The target was a polymerase beta nucleotidyltransferase domain-containing protein from Conservatibacter flavescens, possibly a single domain of it. The binding site spanned a helical surface near its N-terminus, a strand near its C-terminus and several neighbouring residues.

Target sequence: MMFGLTQRVIDKINTVFMAYPEVEKVIIYGSRAKGTFREGSDIDLAMIGEHLNENLRSRIYWQLDDLDTPYLFDLSLLSSITNEKLIADIKRDGQPFYIKNKENE

The binder was a nanobody (VHH) with this starting sequence: QVQLVESGGGLVQAGGSLRLSCAASGYIQDLNGMGWFRQAPGKEREGVAAMSWDGEETLYADSVKGRFTISRDKGKNTVYLQMDSLKPEDTATYYCAALMMIDEGVVLMHWGQGTQVTVSS

Structure prediction before any mutation:
Amino acid sequence: MMFGLTQRVIDKINTVFMAYPEVEKVIIYGSRAKGTFREGSDIDLAMIGEHLNENLRSRIYWQLDDLDTPYLFDLSLLSSITNEKLIADIKRDGQPFYIKNKENE
Amino acid sequence: QVQLVESGGGLVQAGGSLRLSCAASGYIQDLNGMGWFRQAPGKEREGVAAMSWDGEETLYADSVKGRFTISRDKGKNTVYLQMDSLKPEDTATYYCAALMMIDEGVVLMHWGQGTQVTVSS
């Protein structure tokens, strides 16, 4: 169990990210990354990818929301976050959640 | 290490069907899901379909919904893409991909070498 999530939940979430090659990396942050989460804590995720945009963020968010899990998601584009305190918190506490490996050519 | 072997590509006329296969072998203990991507010449690679390893979650690109079906063979560590009602716009190299856990909670995508699908009008 990682971040207070079962492997089954992690697999469901990453199946969504897998479907979007624009998603290059996902960082989990907030209470689940710090280990201070409670049972009902949100899953706070920041996506990294040069070709991500708000349309893609919204599509991915709704697919996450449609998953058969009891969790609420907070999904952001890291490049779109302008709050310097939030950026610092993500840098301090954020942990890798998903990595799109680019195959060698 | 995991190995992915795609098969089933080829030339087909519009309206036809193909079934792609992707067999996973080697170190598959941390396999979390599998999916299909495609890339046409001069275009970016796009997701086509994906499935979680337990088969409970499936996702499709809007352009293929209702025409393509992802499935798996639980006994063979193999995922399939049934492609029906093919259109010339479906012409691309199709890649199998697998989600692999590499660290506690961290998942990495691994790709196959691809198989060509050509749909003639």
């Amino acid at each position: 169990m990682m971040f207070g999530l079962t492997q089954r939940v992690i697999d469901k979430i990453n199946t969504v990210f897998m479907a979007y090659p624009e998603v290059e990396k996902v960082i989990i942050y907030g209470s689940r990354a710090k280990g201070t989460f409670r049972e009902g804590s949100d899953i706070d995720l920041a996506m990294i990818g040069e070709h991500l945009n708000e349309n893609l963020r919204s599509r991915i968010y709704w697919q996450l929301d449609d998953l058969d899990t009891p969790y609420l998601f907070d999904l952001s584009l890291l490049s779109s976050i302008t709050n310097e305190k939030l950026i610092a918190d993500i840098k301090r506490d954020g942990q890798p959640f998903y990595i799109k490996n680019k195959e060698n050519e | 290490q995991v190995q992915l072997v795609e098969s089933g590509g080829g030339l087909v006329q519009a309206g036809g069907s193909l079934r792609l296969s992707c067999a996973a072998s080697g170190y598959i203990q941390d396999l979390n899901g599998m999916g299909w991507f495609r890339q046409a010449p001069g275009k970016e690679r796009e997701g086509v379909a994906a499935m979680s390893w337990d088969g409970e979650e499936t996702l499709y690109a809007d352009s293929v919904k209702g025409r393509f079906t992802i499935s798996r063979d639980k006994g063979k560590n193999t995922v399939y893409l049934q492609m029906d009602s093919l259109k010339p716009e479906d012409t691309a190299t199709y890649y199998c991909a697998a989600l692999m856990m590499i660290d506690e909670g961290v998942v990495l995508m691994h790709w196959g070498q691809g198989t060509q699908v050509t749909v003639s009008s």

Residues are numbered sequentially along each chain, not by an antibody convention. All structures and changes in binding described here were computational predictions, not experimental observations. Each design was made from the best design so far and compared with it, and its substitutions were kept only if it ranked higher.

## Design 1: S52N

Ser52, in the binder's second complementarity-determining region (CDR2), lightly touched the target's Asp11 and Thr15. With S52N, predicted binding was reduced. No reliable pose emerged, so the new contacts were unknown, but the larger amide may have fitted poorly beside the helix.

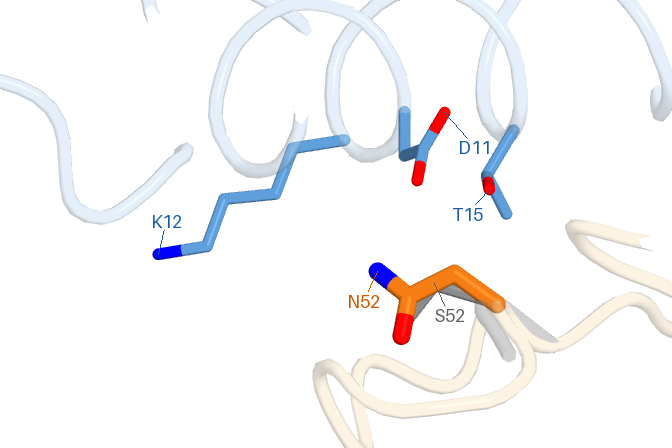
S52N near target Asp11, Lys12 and Thr15, with the old side chain in gray, the new one in orange and target residues in blue. These views use one predicted model apiece and draw its polar contacts as dashes; the text follows the consensus of the predictions, so the two can differ.

## Design 2: E56Q and L99V

E56Q neutralized a CDR2 glutamate that grazed target Arg8, while L99V shortened a CDR3 leucine resting against target Asn14 and Met18. The design ranked lower and could not be placed confidently on the target. Lost charge attraction, lost packing or both could have been responsible.

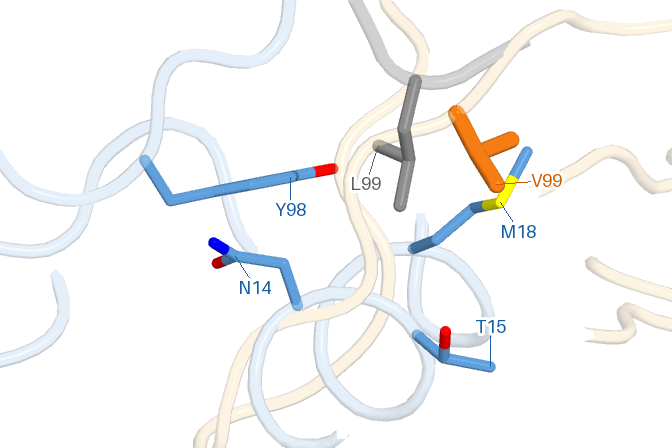
L99V laid onto the earlier pose, with target Asn14, Thr15, Met18 and Tyr98.

## Design 3: G105T

G105T added a branched side chain at CDR3 Gly105, which made only glancing contact with target Met2, Phe3 and Phe97. Predicted affinity was lower, and the pose was uncertain. Glycine permits backbone angles that other residues resist, so threonine may have distorted the loop.

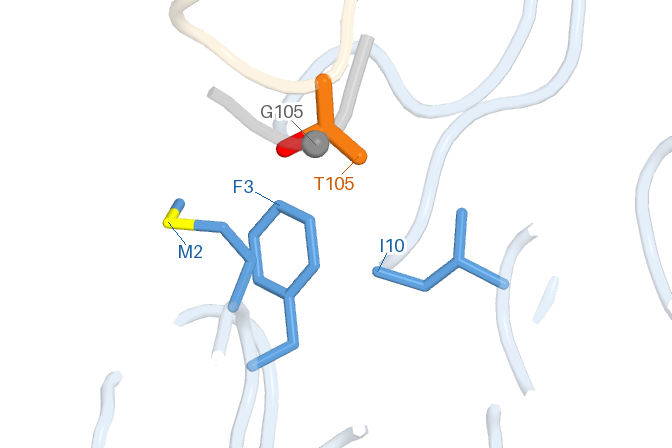
G105T laid onto the earlier pose, with target Met2, Phe3 and Ile10.

## Design 4: V107L

CDR3 Val107 lay against target Asn14, and its backbone formed hydrogen bonds with that of target Phe97 and Ile99. V107L was predicted to impair binding. Without a dependable pose the cause remained open, although a longer side chain could have disturbed this strand pairing.

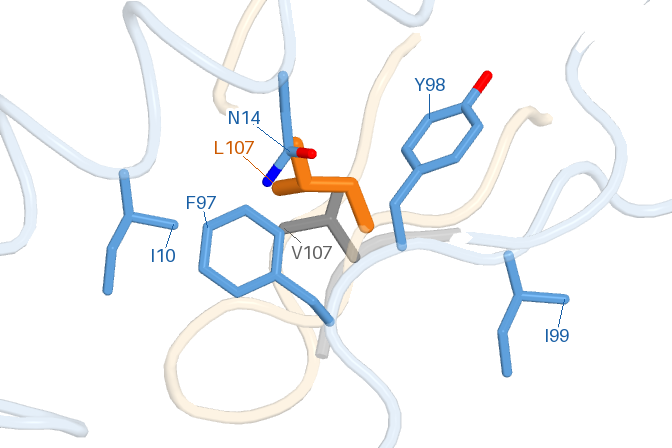
V107L superimposed on the earlier pose, near target Asn14, Phe97, Tyr98 and Ile99.

## Design 5: L108V

L108V shortened the next CDR3 residue, which contacted target Ile99 and Asn101. The design scored below the starting nanobody. Its contacts could not be assigned, but valine may have been too short to reach the same surface.

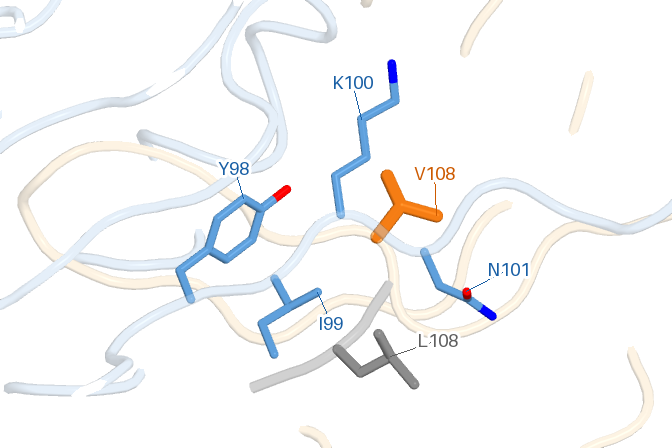
L108V superimposed on the earlier pose, beside target Tyr98 through Asn101.

## Design 6: L99A

L99A left only a methyl group where the binder's Leu99 had met target Asn14 and Met18. Predicted binding was reduced, with no well-defined complex. Together with design 2, this suggested that the position needed leucine's nonpolar reach.

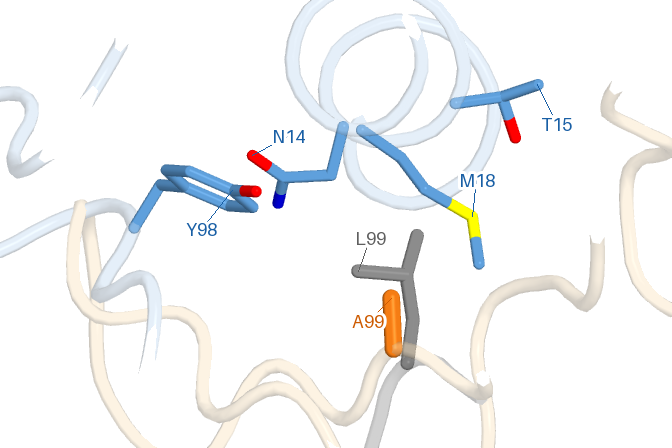
L99A laid onto the earlier pose, with target Asn14, Thr15, Met18 and Tyr98.

## Design 7: E104G

CDR3 Glu104 rested on target Met2, and E104G removed its side chain entirely. This design ranked lower and gave no trustworthy pose. Either the missing contact or the added flexibility of glycine might have accounted for the result.

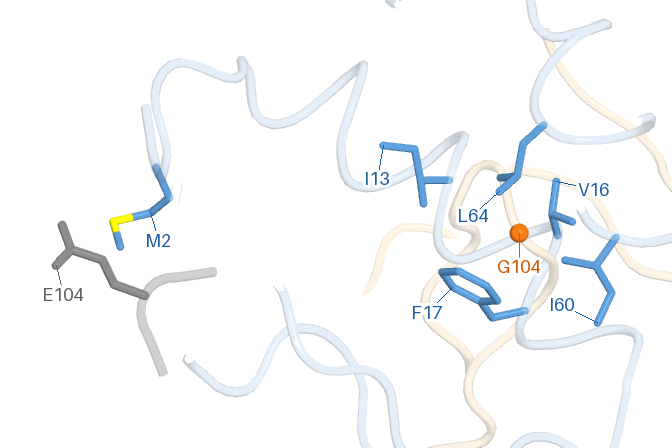
E104G overlaid on the earlier pose, with target residues including Met2, Ile13 and Phe17.

## Design 8: L99V and G105L

L99V trimmed the binder's contact with target Asn14 and Met18, while G105L added bulk where glycine had brushed target Met2, Phe3 and Phe97. Predicted affinity was lower, and the binding geometry was unresolved. Single substitutions at both positions had already fared poorly, so either could have contributed.

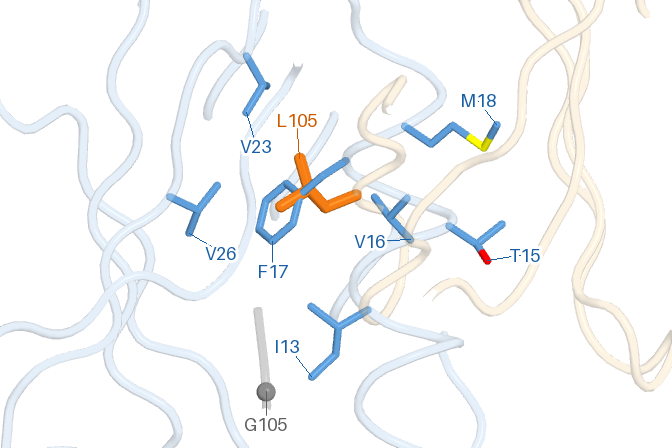
G105L overlaid on the earlier pose, with target residues including Ile13, Phe17 and Met18.

## Design 9: G33D

Gly33 in CDR1 lay just within reach of target Met18. G33D was predicted to impair binding. No convincing pose was found, but a carboxylate is costly to remove from water and may have been ill suited to this partly nonpolar patch.

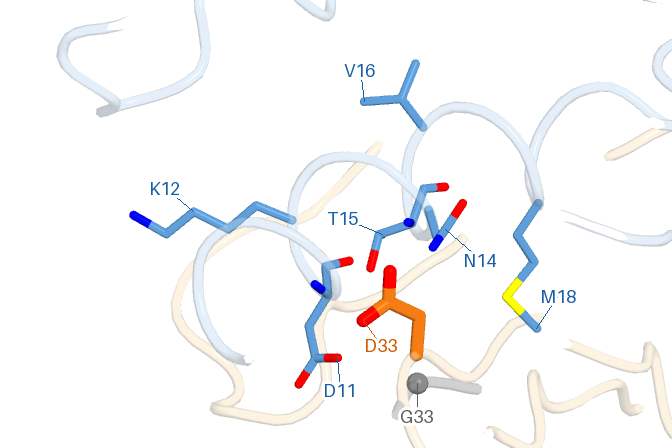
G33D laid onto the earlier pose, near target Asp11, Asn14, Thr15 and Met18.

## Design 10: G105V

G105V placed valine at the binder glycine that skirted target Met2, Phe3 and Phe97. The design scored below the starting sequence, and its placement was uncertain. Valine resembles threonine in shape but lacks its hydroxyl, so the two results pointed toward bulk or backbone restriction more than polarity.

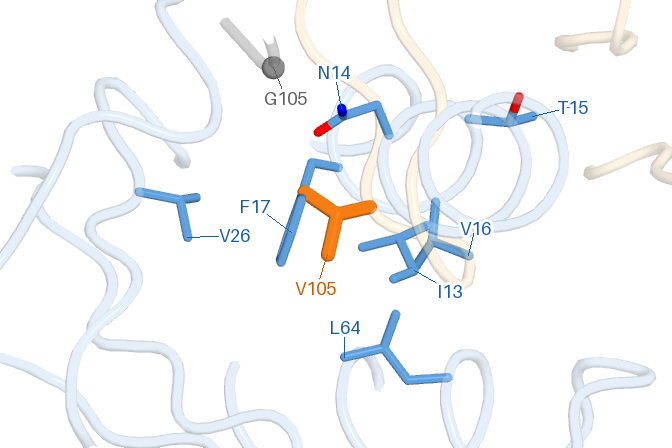
G105V overlaid on the earlier pose, with target residues including Ile13, Asn14 and Phe17.

## Design 11: E57S and L108Y

E57S removed a CDR2 glutamate that lay against target Lys12 and Leu67 and formed a salt bridge with the lysine. L108Y replaced the leucine touching target Ile99 and Asn101. Together they reduced predicted binding and left no reliable pose. Loss of the salt bridge was a plausible cause, although neither substitution was tested alone.

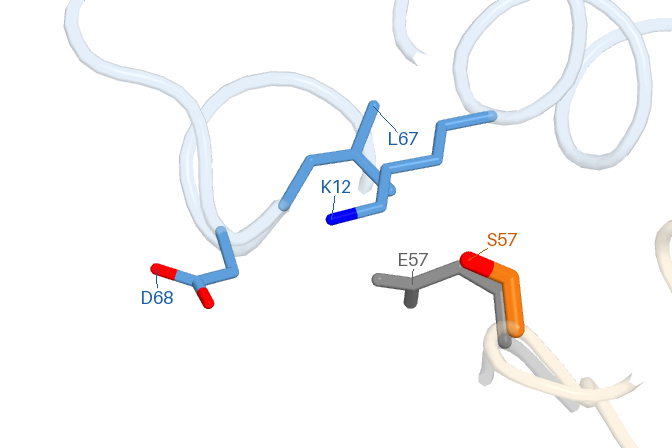
E57S with target Lys12, Leu67 and Asp68.

## Design 12: N32S

Asn32 in CDR1 both touched and hydrogen-bonded to target Asp11. With N32S, predicted binding was greatly improved, and this became the best design so far. Ser32 retained the hydrogen bond but no longer pressed against the aspartate. A compact hydroxyl may have satisfied the carboxylate with less crowding, although the contacts alone did not explain so large a gain.

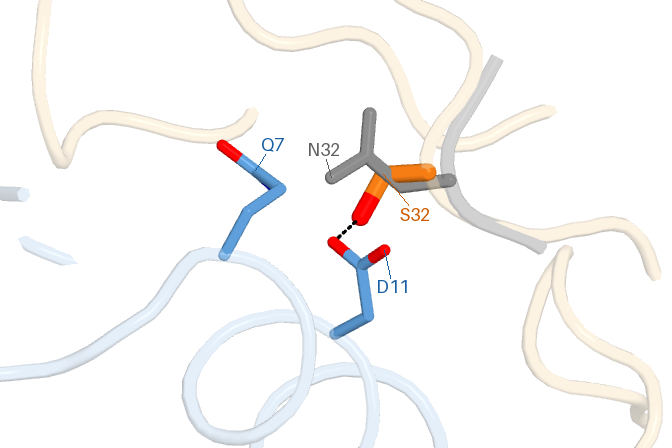
N32S with target Gln7 and Asp11.

## Design 13: G33A and L108Y

G33A and L108Y were added to the design carrying N32S. The binder's Gly33 had no steady target contact, while its Leu108 touched target Ile99 and Asn101. The design ranked higher, and both substitutions were carried forward.

Ala33 now met target Thr15, and Tyr108 lay against target Asn101 and Asn104. Elsewhere, binder Ser32 gained a hydrogen bond to target Asn14, and binder Ser52 moved its contact from target Asp11 to Lys12. Contacts with target Pro21 and Pro96 were lost, and binder Glu56 approached the like charge of target Asp68. The methyl group may have filled a small gap, and tyrosine may have offered the two amides a broad, partly polar surface, but the gain could not be assigned to either alone.

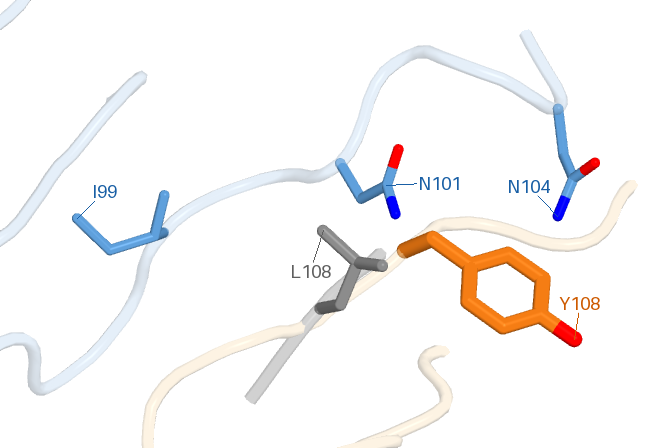
L108Y with target Ile99, Asn101 and Asn104.

## Design 14: V107M

In the best design so far, binder Val107 sat farther along the target strand than at the start, touching Tyr98 and Lys100 and pairing with the backbone of Ile99 and Asn101. V107M gave much lower predicted affinity. Methionine contacted target Asn14 and Tyr98 and kept only the backbone bond to Asn101. Binder Tyr108 gained a hydrogen bond to target Asn104, but binder Ser32 lost its bond to target Asn14. The long, flexible side chain probably unsettled the pairing.

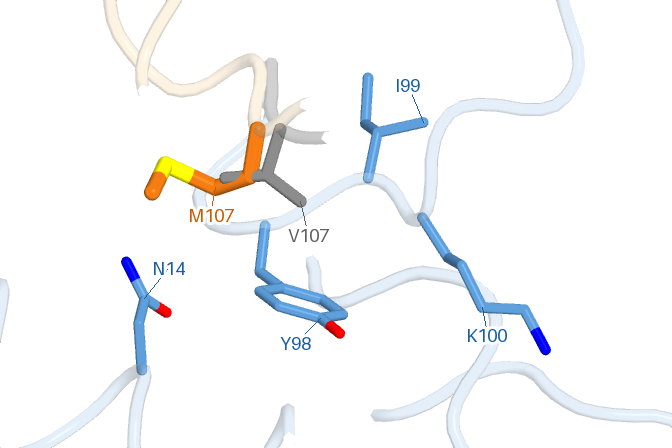
V107M with target Asn14, Tyr98, Ile99 and Lys100.

## Design 15: V107A and M109Q

V107A shortened the valine lying on target Tyr98 and Lys100, and M109Q put an amide in place of the CDR3 methionine touching target Met18. The design scored far below the best design so far. Ala107 still touched target Tyr98 but paired with Phe97 and Ile99. Gln109 left target Met18, hydrogen-bonding instead to Tyr98 and to the backbone of Lys100, which it also lay against. These polar contacts apparently failed to compensate for lost nonpolar packing, though the two effects could not be separated.

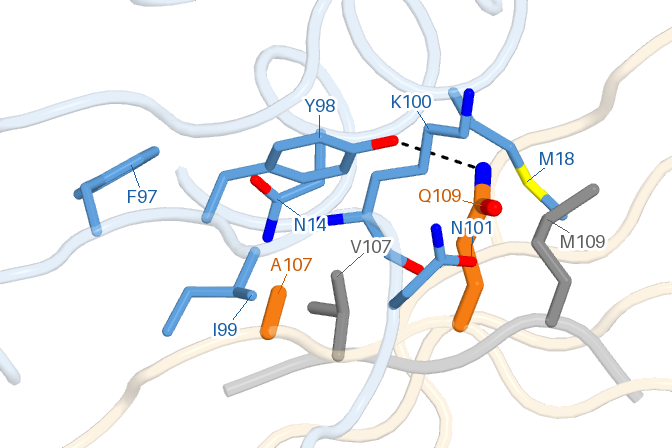
V107A and M109Q with target Asn14, Met18 and Phe97 through Asn101.

## Design 16: E104A

E104A removed the charge from the binder glutamate beside target Met2. Predicted binding was essentially unchanged, and the substitution was not kept. Alanine preserved the contact, suggesting that the carboxylate was dispensable. Glycine, tried in the starting background, may have lacked the minimal side chain or stiffness that alanine supplied.

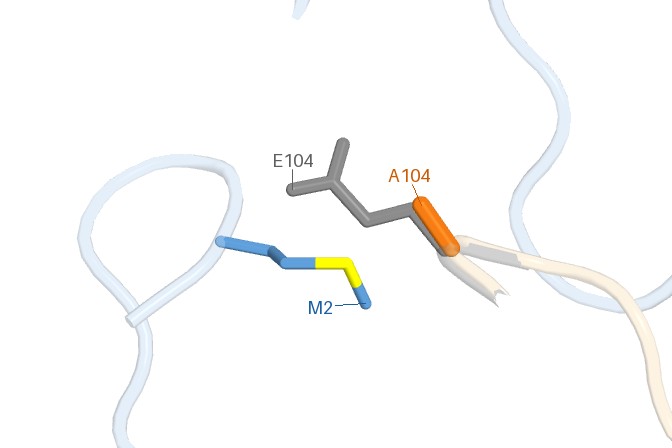
E104A with target Met2.

## Design 17: V107H

V107H introduced a polar ring where valine had contacted target Tyr98 and Lys100. It was predicted to impair binding severely. His107 touched and hydrogen-bonded to target Asn14, keeping the backbone bond to Ile99 but not that to Asn101. Binder Ser32 and Ser52 lost their hydrogen bonds to target Asn14 and Thr15, respectively. Since larger and smaller replacements had all ranked lower, valine's compact, beta-branched shape, which favors extended strands, seemed especially suitable here.

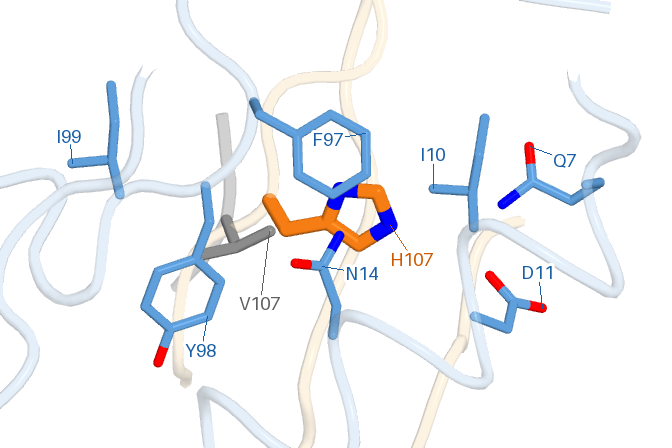
V107H with target residues including Asn14, Phe97, Tyr98 and Ile99.

## Design 18: G105P

G105P replaced a binder glycine that by now formed a backbone hydrogen bond with target Ile99. The design ranked lower. Proline rested against target Pro96 and Phe97, but the backbone bond disappeared, as did hydrogen bonds to target Asn14 and Thr15 and a salt bridge between binder Glu56 and target Lys12. Proline has no backbone NH and restricts the chain, so, like the other replacements here, it may have prevented a conformation open to glycine.

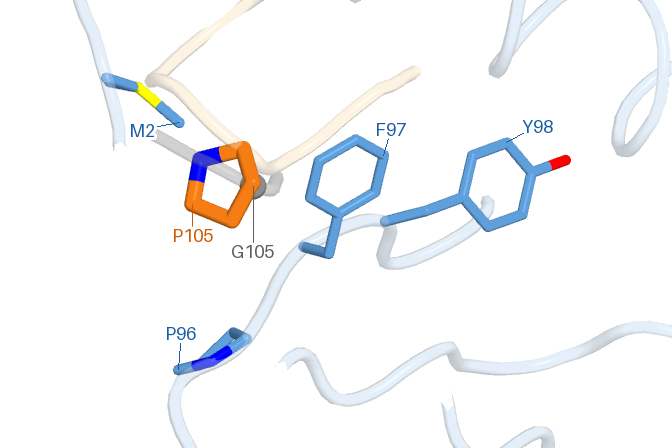
G105P with target Met2, Pro96, Phe97 and Tyr98.

## The best design and what the predictions favored

Design 13 was the best overall, carrying N32S, G33A and L108Y. It ranked far higher than the starting nanobody, and its interface was predicted with moderate confidence.

Final sequence: QVQLVESGGGLVQAGGSLRLSCAASGYIQDLSAMGWFRQAPGKEREGVAAMSWDGEETLYADSVKGRFTISRDKGKNTVYLQMDSLKPEDTATYYCAALMMIDEGVVYMHWGQGTQVTVSS

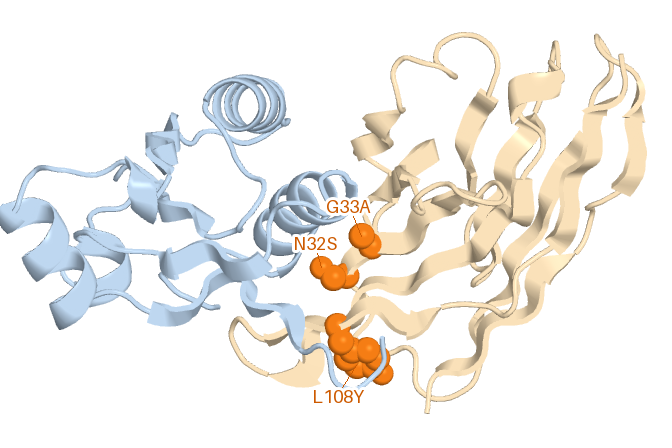
The final complex, with the target in pale blue, the binder in pale orange and the side chains changed by N32S, G33A and L108Y as orange spheres.

Against the target's helical surface, the predictions favored small CDR1 residues: serine at position 32, bonding to target Asp11 and Asn14, and alanine at 33, touching target Thr15. In CDR2, Asp54, Glu56 and Glu57 presented acidic groups to target Arg8 and Lys12. Nonpolar binder residues covered the adjacent surface, with Phe37, Leu99 and Met109 around target Met18, Leu59 over target Thr15, Val16 and Ala19, and Met101 against target Met2 and Ile10. Several of these positions were never varied, so their importance was inferred from contacts alone.

Along the target strand, the predictions favored backbone pairing with CDR3, supported by glycine at binder position 105 and valine at 107. Tyrosine at 108 was favored in combination with Ala33, and position 104 accepted glutamate or alanine. The changes to avoid, according to the predictions, were replacing binder Gly105 or Val107, shortening the leucines at 99 or 108, and introducing aspartate at 33, asparagine at 52 or glycine at 104.